# A nanobody against a BLUF domain protein from Amaricoccus

The surface we are looking at is a stretch of β-sheet, a neighboring helix and the loops around them. It belongs to a BLUF domain-containing protein from Amaricoccus sp., and our binder is a nanobody.

Here is the target: MQLVYVSTAAETLRPADLDAIAEVSRRRNEKAGLTGFLLHQGPRFYGVLEGPTRALFARMEAIVTDPRHRRVVVLREDTVTERRFRNWSFGTLPMVPIRPAQGATVEFIRDFARRM

And here is the starting binder: EVQLVESGGGVVQPGGSLRLSCAASGSYSSDYTMAWYRQAPGKQRELVALITSRGRSVSADSVKGRFTISRVNAKDTVYLQMNSLRPEDTALYYCYMVVVEYGEYPEYWGQGTLVTVSS

Computed backbone of the complex, before any changes:
């Protein structure tokens, strides 16, 4: 299963908080057999997770209740026959204008992930 | 713009059940998340459960197994079935919705419905 989501970062995040998010998330996702990425850009987090459905939704429960972001929206839930990512990774981009149109947001996230 | 109207709150004994409902009206995209939050006196508002526009649901650990969020057949109404209620579930329960609109994420809150669990 592949899941794509977006959220709004808590305004009090510091660079050290981002490092902690990346390390804890990598460890937890690897332990659960989940691959994908998390992108931080401006006030947004963009996430892709892949793996077994049960493990994915258990991890999603922790993600949705994390106080380091809010406004979590699931953009896509797909059954997939193979993974697009070999591991889980985290990245930060410089602040840029918000992307247009909802459908374009999903394709932007997937296109960016391919370049990583 | 979206309006959220909650109903179903009330007074119930410990171990009892209640069903909250939330109707969303207005114009909004098909990419959204609806949820129930609650706030007890003197505490911060906390997530209870959420449901996606595609029907996937997640519940907070404190209510897992007792509360179930659901949506009726593509209607803009969500429910919170609350079973095995405890005094600590006493709170003002809010319906919440966040929508994806042209790269923005507007949030909407209902007025809240009071749930009191007491003997």
């Amino acid at each position: 299963m592949q899941l794509v989501y977006v959220s709004t970062a808590a305004e009090t995040l510091r660079p050290a908080d981002l490092d902690a998010i990346a390390e804890v998330s990598r460890r937890r996702n690897e332990k659960a057999g989940l691959t994908g990425f998390l992108l931080h850009q401006g006030p947004r987090f963009y996430g892709v997770l892949e793996g077994p459905t049960r493990a994915l939704f258990a991890r999603m429960e922790a993600i949705v209740t994390d106080p380091r972001h809010r406004r979590v929206v699931v953009l896509r839930e797909d059954t997939v026959t193979e993974r697009r990512f070999r591991n889980w990774s985290f990245g930060t981009l410089p602040m840029v204008p918000i992307r247009p149109a909802q459908g374009a947001t999903v394709e932007f996230i997937r296109d960016f992930a391919r370049r990583m | 713009e979206v309006q959220l109207v909650e109903s179903g709150g009330g007074v119930v004994q410990p171990g009892g059940s209640l069903r909250l409902s939330c109707a969303a009206s207005g114009s909004y995209s098909s990419d959204y998340t609806m949820a129930w939050y609650r706030q007890a006196p003197g505490k911060q508002r906390e997530l209870v459960a959420l449901i996606t526009s595609r029907g996937r649901s997640v519940s907070a650990d404190s209510v897992k197994g007792r509360f179930t969020i659901s949506r009726v057949n593509a209607k803009d109404t969500v429910y919170l079935q609350m079973n095995s209620l405890r005094p600590e579930d006493t709170a003002l329960y809010y319906c919440y919705m966040v929508v994806v609109e042209y790269g923005e994420y507007p949030e909407y809150w209902g007025q809240g419905t009071l749930v009191t669990v007491s003997s």

Every structure and every change in binding you will see comes from calculation, not experiment. Residues are numbered sequentially along each chain, not by an antibody scheme. Each design makes swaps in the baseline, meaning the best binder so far. We begin with the starting sequence, which has no reliable modelled pose.

## R54K/R56N

We replace two arginines in the binder's CDR2, neither with any contact we can assign. The resulting design is predicted to far outperform the baseline, and takes its place.

A pose now emerges. Lys54 rests against the target's Glu77, while Asn56 hydrogen-bonds to that glutamate and lies against the target's Phe57. Shorter side chains may fit here more easily than arginines, though we cannot divide the credit.

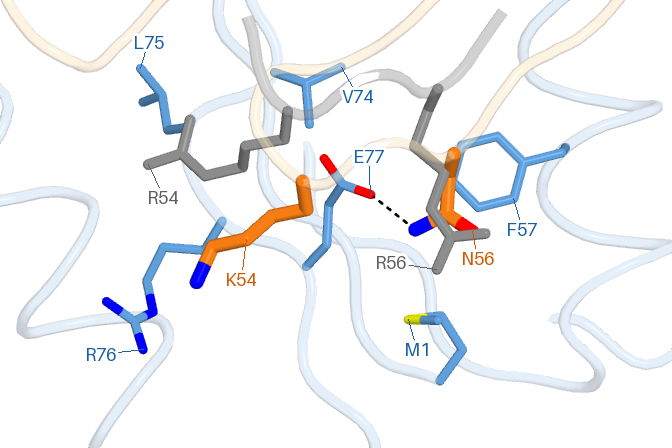
R54K/R56N near the target's Phe57 and Glu77, with old side chains in gray, new ones in orange and target residues in blue. Throughout, dashed lines are the polar contacts of just the one model drawn; the text goes by what most predictions agree on, which may be fewer bonds.

## L50N/T52S

In CDR2, Leu50 leans on the target's Val64, and Thr52 touches the target's Val74 and Glu77, hydrogen-bonding to the latter. Given these swaps, the design is expected to fall far short of the baseline.

No dependable pose remains. Asparagine is polar where leucine was greasy, and serine lacks threonine's methyl group, so either could weaken the packing.

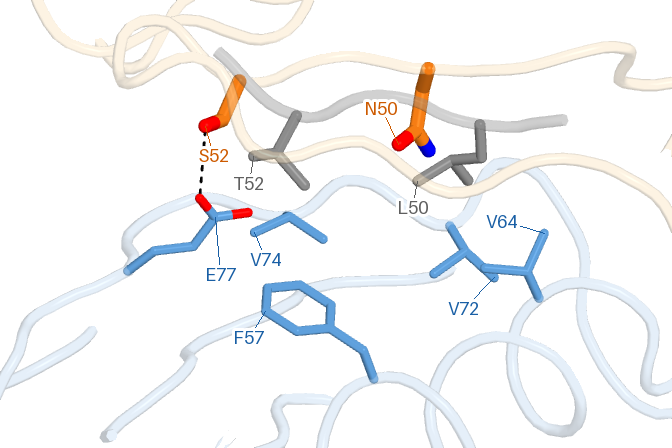
L50N/T52S with the target's Val64, Val74 and Glu77.

## D31Q/V58L/Y105A/E107Q

Asp31 in CDR1 grazes the target's Val73 and Leu75, and Val58 in CDR2 meets its Glu61. In CDR3, Tyr105 lies against the target's Val6 and Arg44, and Glu107 forms a salt bridge with its Arg71. This design ends up binding far worse in the prediction.

The pose becomes uncertain. Losing both an aromatic ring and a charge pair is a plausible cause, but no swap is isolated.

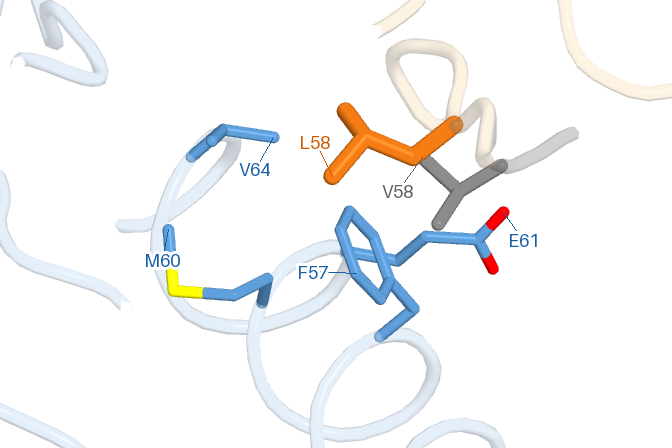
V58L beside the target's Phe57, Met60, Glu61 and Val64.

## T33I/L50Y/G103N/Y105E

Thr33 in CDR1 hydrogen-bonds to the backbone of the target's Val74, and Gly103 in CDR3 brushes its Arg44. Leu50 and Tyr105 cover the target's Val64 and its Val6 and Arg44, respectively. Relative to the baseline, these swaps sharply lower predicted affinity.

The binder has no clear placement. Isoleucine cannot make threonine's side-chain hydrogen bond, and glutamate is a poor substitute for a ring against valine; either may contribute.

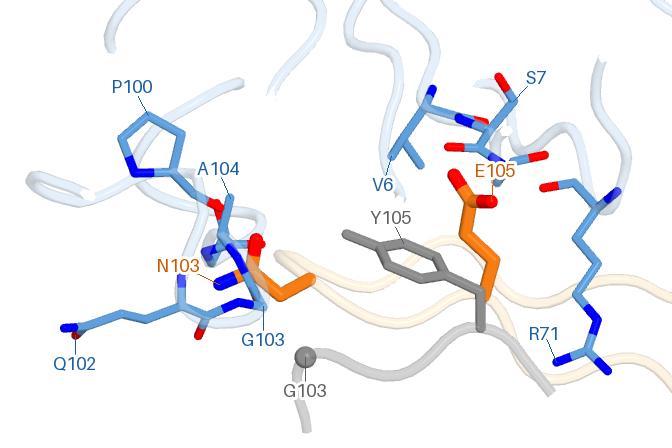
G103N/Y105E overlaid on the baseline's pose, near the target's Val6, Arg71 and Pro100.

## T52N/V100D

Thr52 sits against the target's Val74 and Glu77, and Val100 in CDR3 against its Val73. Introduced together, the swaps leave predicted affinity severely compromised.

We get no trustworthy pose. Aspartate would press a charge against a hydrophobic strand residue, and asparagine, although it can hydrogen-bond, lacks threonine's shape.

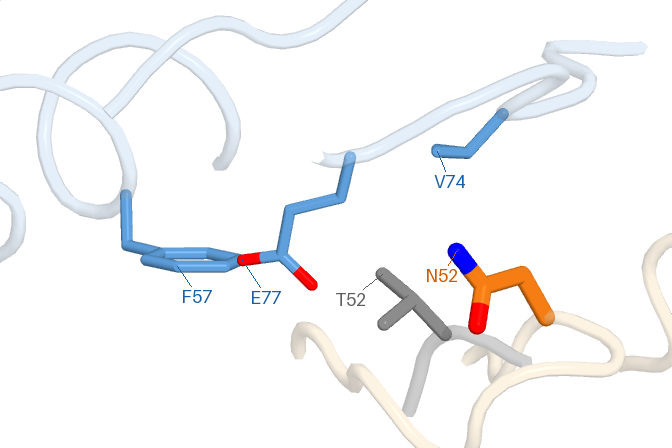
T52N with the target's Phe57, Val74 and Glu77.

## S30G/Y32S/T33I/L50R

In CDR1, Ser30 has no lasting contact, Tyr32 skims the target's Val73, and Thr33 bonds to the backbone of its Val74. Leu50 covers the target's Val64. Think of this set as a large downgrade to predicted binding.

The pose is unresolved. Arginine brings a charge to a nonpolar contact and the threonine hydroxyl is gone, but the other swaps could matter too.

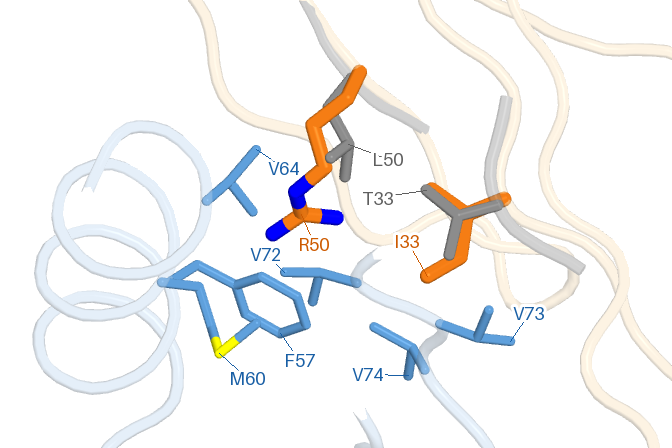
T33I/L50R overlaid on the baseline's pose, near the target's Val64, Val73 and Val74.

## L50A

Here we only trim Leu50, the binder's contact with Val64 on the target's helix. The design is predicted to underperform the baseline by a wide margin.

This swap alone is enough to lose a credible pose. Alanine is nonpolar but probably too short to reach the valine, suggesting that leucine's size and shape matter as well as its greasiness.

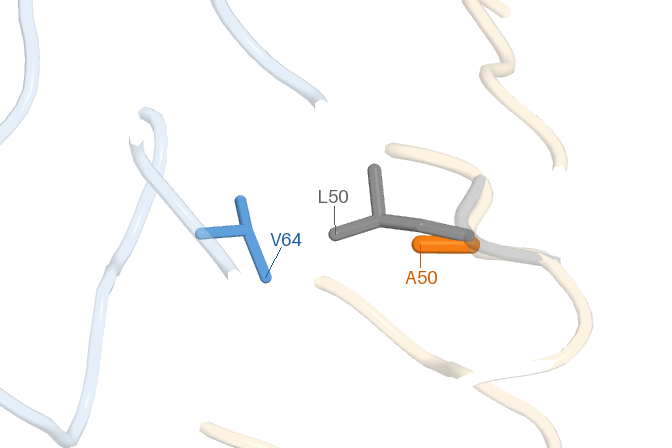
L50A overlaid on the baseline's pose, beside the target's Val64.

## T52H/N56F

Both Thr52 and Asn56 hydrogen-bond to the target's Glu77, and they touch its Val74 and Phe57, respectively. Given rings at both positions, the design is expected to bind far less well than the baseline.

No convincing pose survives. Phenylalanine cannot donate asparagine's hydrogen bond, and the added bulk may crowd the glutamate.

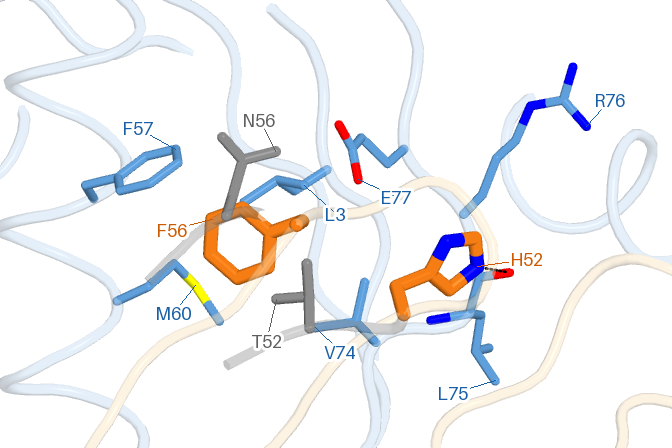
T52H/N56F among the target's Phe57, Val74 and Glu77.

## T52K

Now Thr52 changes alone, from its place against the target's Val74 and Glu77. In the model, the binder ends up binding far worse.

You might expect lysine to pair with the glutamate, yet no settled pose appears. The position probably needs threonine's compact combination of methyl and hydroxyl more than an opposite charge.

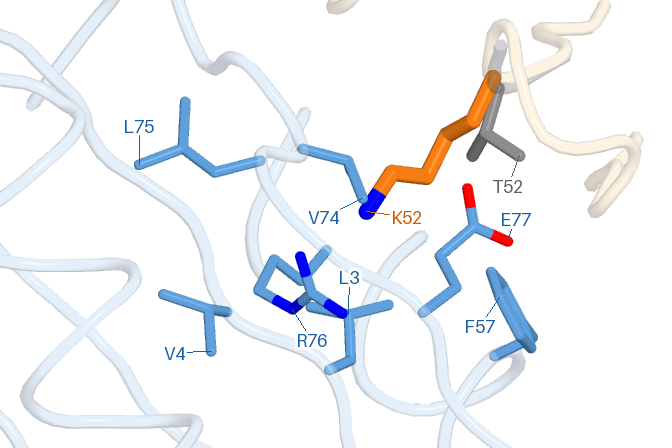
T52K overlaid on the baseline's pose, near the target's Val74 and Glu77.

## S30T/L50P

Ser30 makes no regular contact with the target, while Leu50 rests on its Val64. Against the baseline, this pair greatly lowers computed affinity.

The placement is again doubtful. Proline is the likelier culprit, since it shortens the side chain and can disrupt a strand, though S30T is not tested separately.

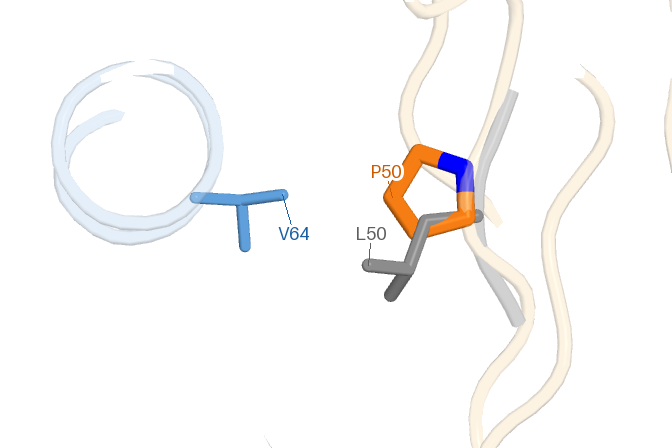
L50P overlaid on the baseline's pose, beside the target's Val64.

## T52Q/E107W

Thr52 hydrogen-bonds to the target's Glu77, and Glu107 pairs with its Arg71. With these swaps introduced, predicted affinity is badly compromised.

There is no firm pose to inspect. Glutamine may be too long for the threonine's place, and tryptophan gives up the salt bridge.

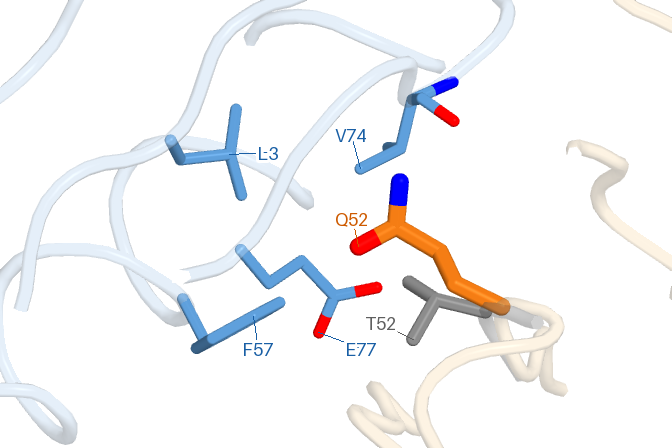
T52Q overlaid on the baseline's pose, near the target's Phe57, Val74 and Glu77.

## K54H/E107W

Lys54 lies along the target's Glu77, and Glu107 holds its Arg71. Think of this pair as a major downgrade in expected binding.

The model cannot place the binder with confidence. Histidine is mostly neutral and tryptophan uncharged, so each swap removes a charge that complemented the target, and either could be responsible.

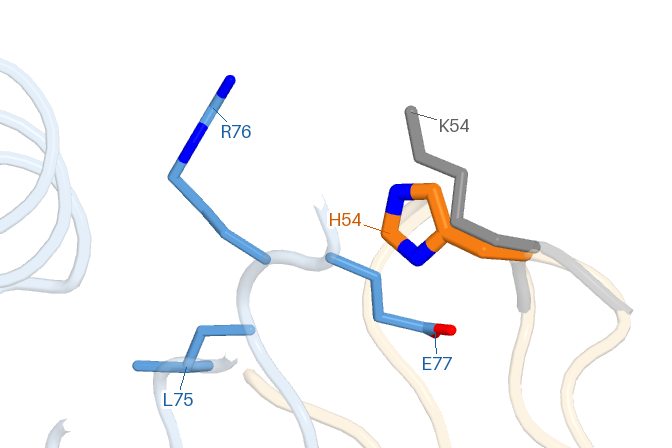
K54H overlaid on the baseline's pose, near the target's Leu75, Arg76 and Glu77.

## V58I

Val58 touches Glu61 on the target's helix, and we lengthen it by one carbon. The design is predicted to perform like the baseline, which stays in place.

Ile58 reaches the target's Phe57 and Met60 as well as Glu61. There seems to be room for a larger branched side chain, but the extra contact brings no clear benefit.

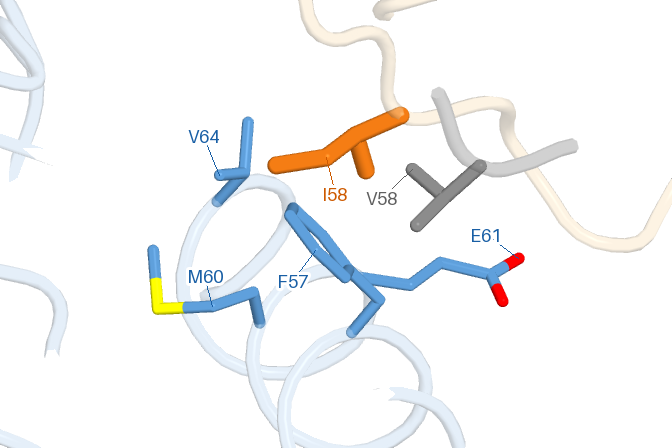
V58I against the target's Phe57, Met60, Glu61 and Val64.

## S53P

Ser53 in CDR2 makes only glancing contact with the target's Glu77. Given proline here, the design is expected to surpass the baseline, so we carry the swap forward.

Pro53 settles against the target's Val74, and the binder's Thr33 gains contact with the target's Val73. Proline offers a nonpolar surface and may also stiffen the loop in a useful shape.

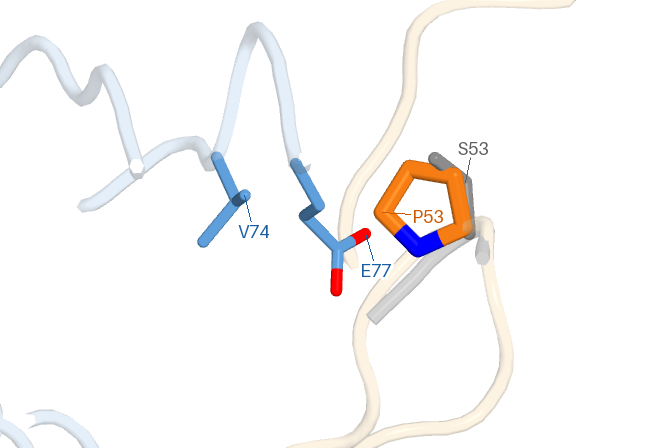
S53P beside the target's Val74 and Glu77.

## E101R

Glu101 in CDR3 has no persistent target contact, and we reverse its charge. The binder ends up with predicted binding about as good as before, and we keep the baseline.

Arg101 finds no steady partner either, which probably explains the indifference. The backbone of the binder's Gly103 gains a hydrogen bond to the target's Arg44, without evident reward.

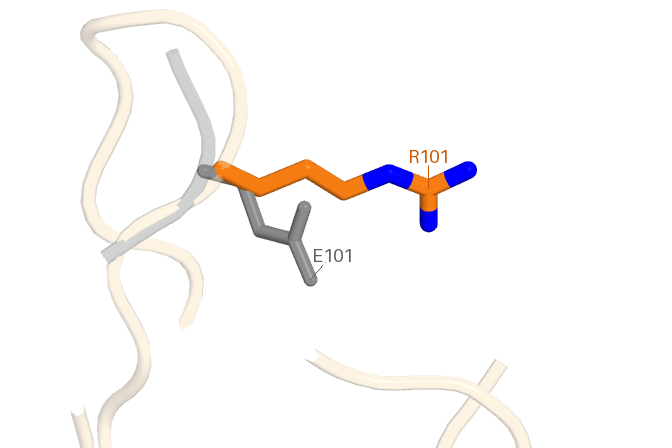
E101R with the old binder overlaid on the new pose, and no target residue close enough to draw.

## T33Q/V98A/E101R/E104D

Thr33 bonds to the backbone of the target's Val74 and, like Val98 in CDR3, touches its Val73. Glu101 has no regular partner, and Glu104 just reaches the target's Arg44. Compared with the baseline, this set raises predicted affinity, and all four swaps go forward.

The pose shifts. Gln33 hydrogen-bonds to the backbone of both Val72 and Val74 on the target, and it and Ala98 maintain contact with Val73. Arg101 and Asp104 lightly brush the target's Pro100.

Elsewhere, the binder's Val100 meets the target's Leu75, and its Tyr102 meets the target's Ala101. Tyr105 trades packing against the target's Arg44 for a hydrogen bond, and Glu107 loses its packing against the target's Arg71 but keeps the salt bridge.

Glutamine's amide can both donate and accept hydrogen bonds, which suits an exposed strand edge. That is an appealing explanation, but only E101R has been tried alone, and it made little difference.

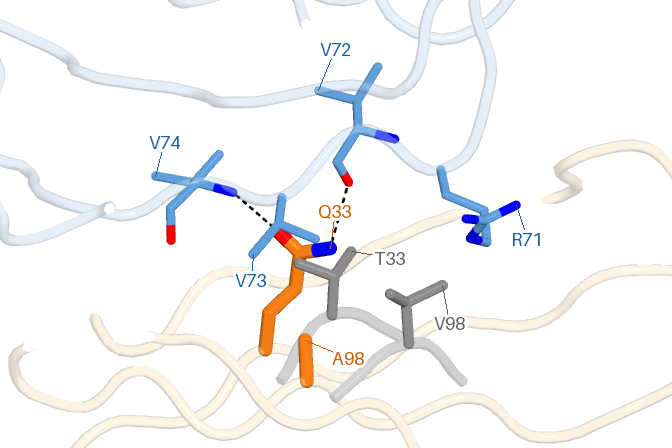
T33Q/V98A along the target's Arg71, Val72, Val73 and Val74.

## Q33K/L50R/V100I/G103L

Gln33 holds the target's backbone at Val72 and Val74, Leu50 covers its Val64, Val100 touches its Leu75, and Gly103 skims its loop from Arg99 to Ala101. Introduced together, these swaps heavily compromise computed affinity.

The pose loses definition. Lysine cannot accept a hydrogen bond as glutamine can, and the leucine is gone again, which could be enough by itself.

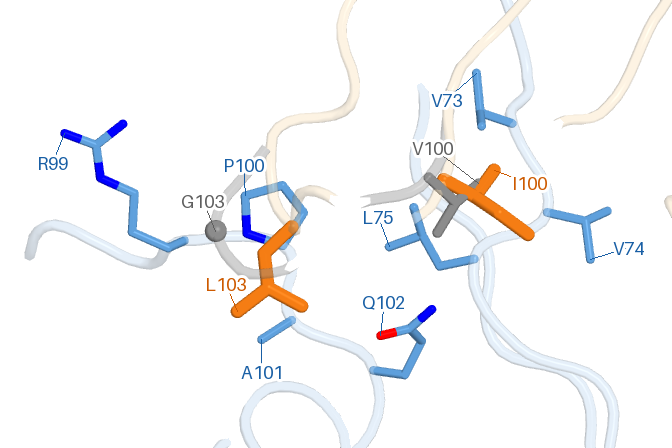
V100I/G103L overlaid on the baseline's pose, near the target's Leu75 and Arg99 to Gln102.

## E107L

Glu107 forms the salt bridge to the target's Arg71, and this time it changes alone. Think of leucine as a downgrade to predicted binding, though short of a collapse; the baseline stays.

Leu107 only grazes the target's Val73. The binder's Leu50 also loses the target's Val64, while its Asp61 moves away from the like-charged Glu61 of the target. The salt bridge probably helps seat the whole binder.

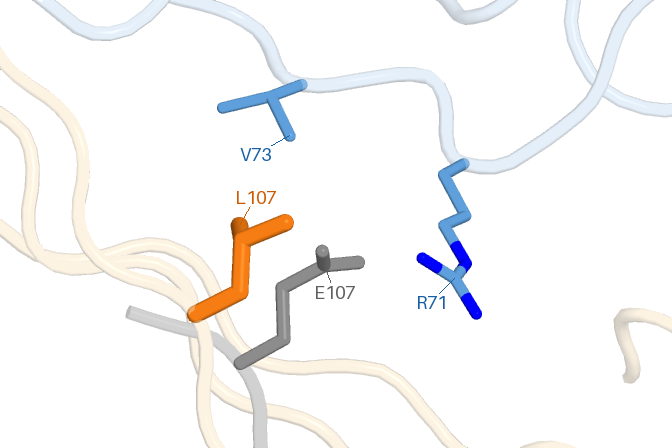
E107L near the target's Arg71 and Val73.

## S57T

The binder's Ser57, in CDR2, has no sustained contact with the target. With threonine there, the design is predicted to match the baseline, and we retain serine.

Thr57 finds no partner either, so the added methyl probably has nothing to act on.

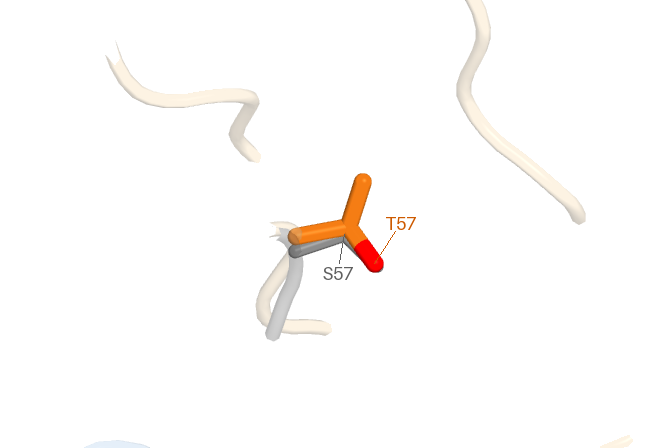
S57T, with no target residue close enough to draw.

## What this target wants from a binder

The best design overall carries T33Q/S53P/R54K/R56N/V98A/E101R/E104D. It is predicted to bind far better than the start, although its modelled interface is only moderately confident.

Here is its sequence: EVQLVESGGGVVQPGGSLRLSCAASGSYSSDYQMAWYRQAPGKQRELVALITPKGNSVSADSVKGRFTISRVNAKDTVYLQMNSLRPEDTALYYCYMAVVRYGDYPEYWGQGTLVTVSS

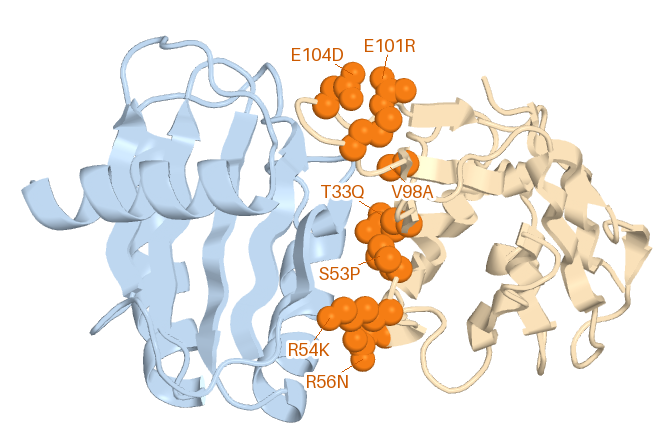
The final complex, with the target in pale blue, the binder in pale orange and side chains that differ from the start as orange spheres.

Around the target's Glu77, the predictions favor a compact CDR2 with hydrogen-bond donors: Thr52, Asn56 and the backbone of Lys54. Proline at binder position 53 helps, perhaps through loop shape, since it is not among the final contacts.

On the target's helix, they favor aliphatic side chains. The binder's Leu50, Val58 and framework Leu47 gather around the target's Val64, and the framework's Lys64 pairs with the target's Glu61.

Along the target's strand, they favor an amide at binder position 33 for the backbone, with Tyr96, Ala98, Val100 and Tyr105 covering the target's Val73 and Leu75, although none of these is tested alone. Tyr105 also reaches the target's Val6, Arg44 and Pro100. An acidic residue at binder position 107 suits the target's Arg71.

Above all, the predictions argue against replacing Leu50 or Thr52: every design that does so fares far worse, including a single swap at each. They also discourage removing the charge of Glu107. Extra bulk at binder position 58, or swaps at the largely unengaged positions 57 and 101, bring little predicted gain on their own.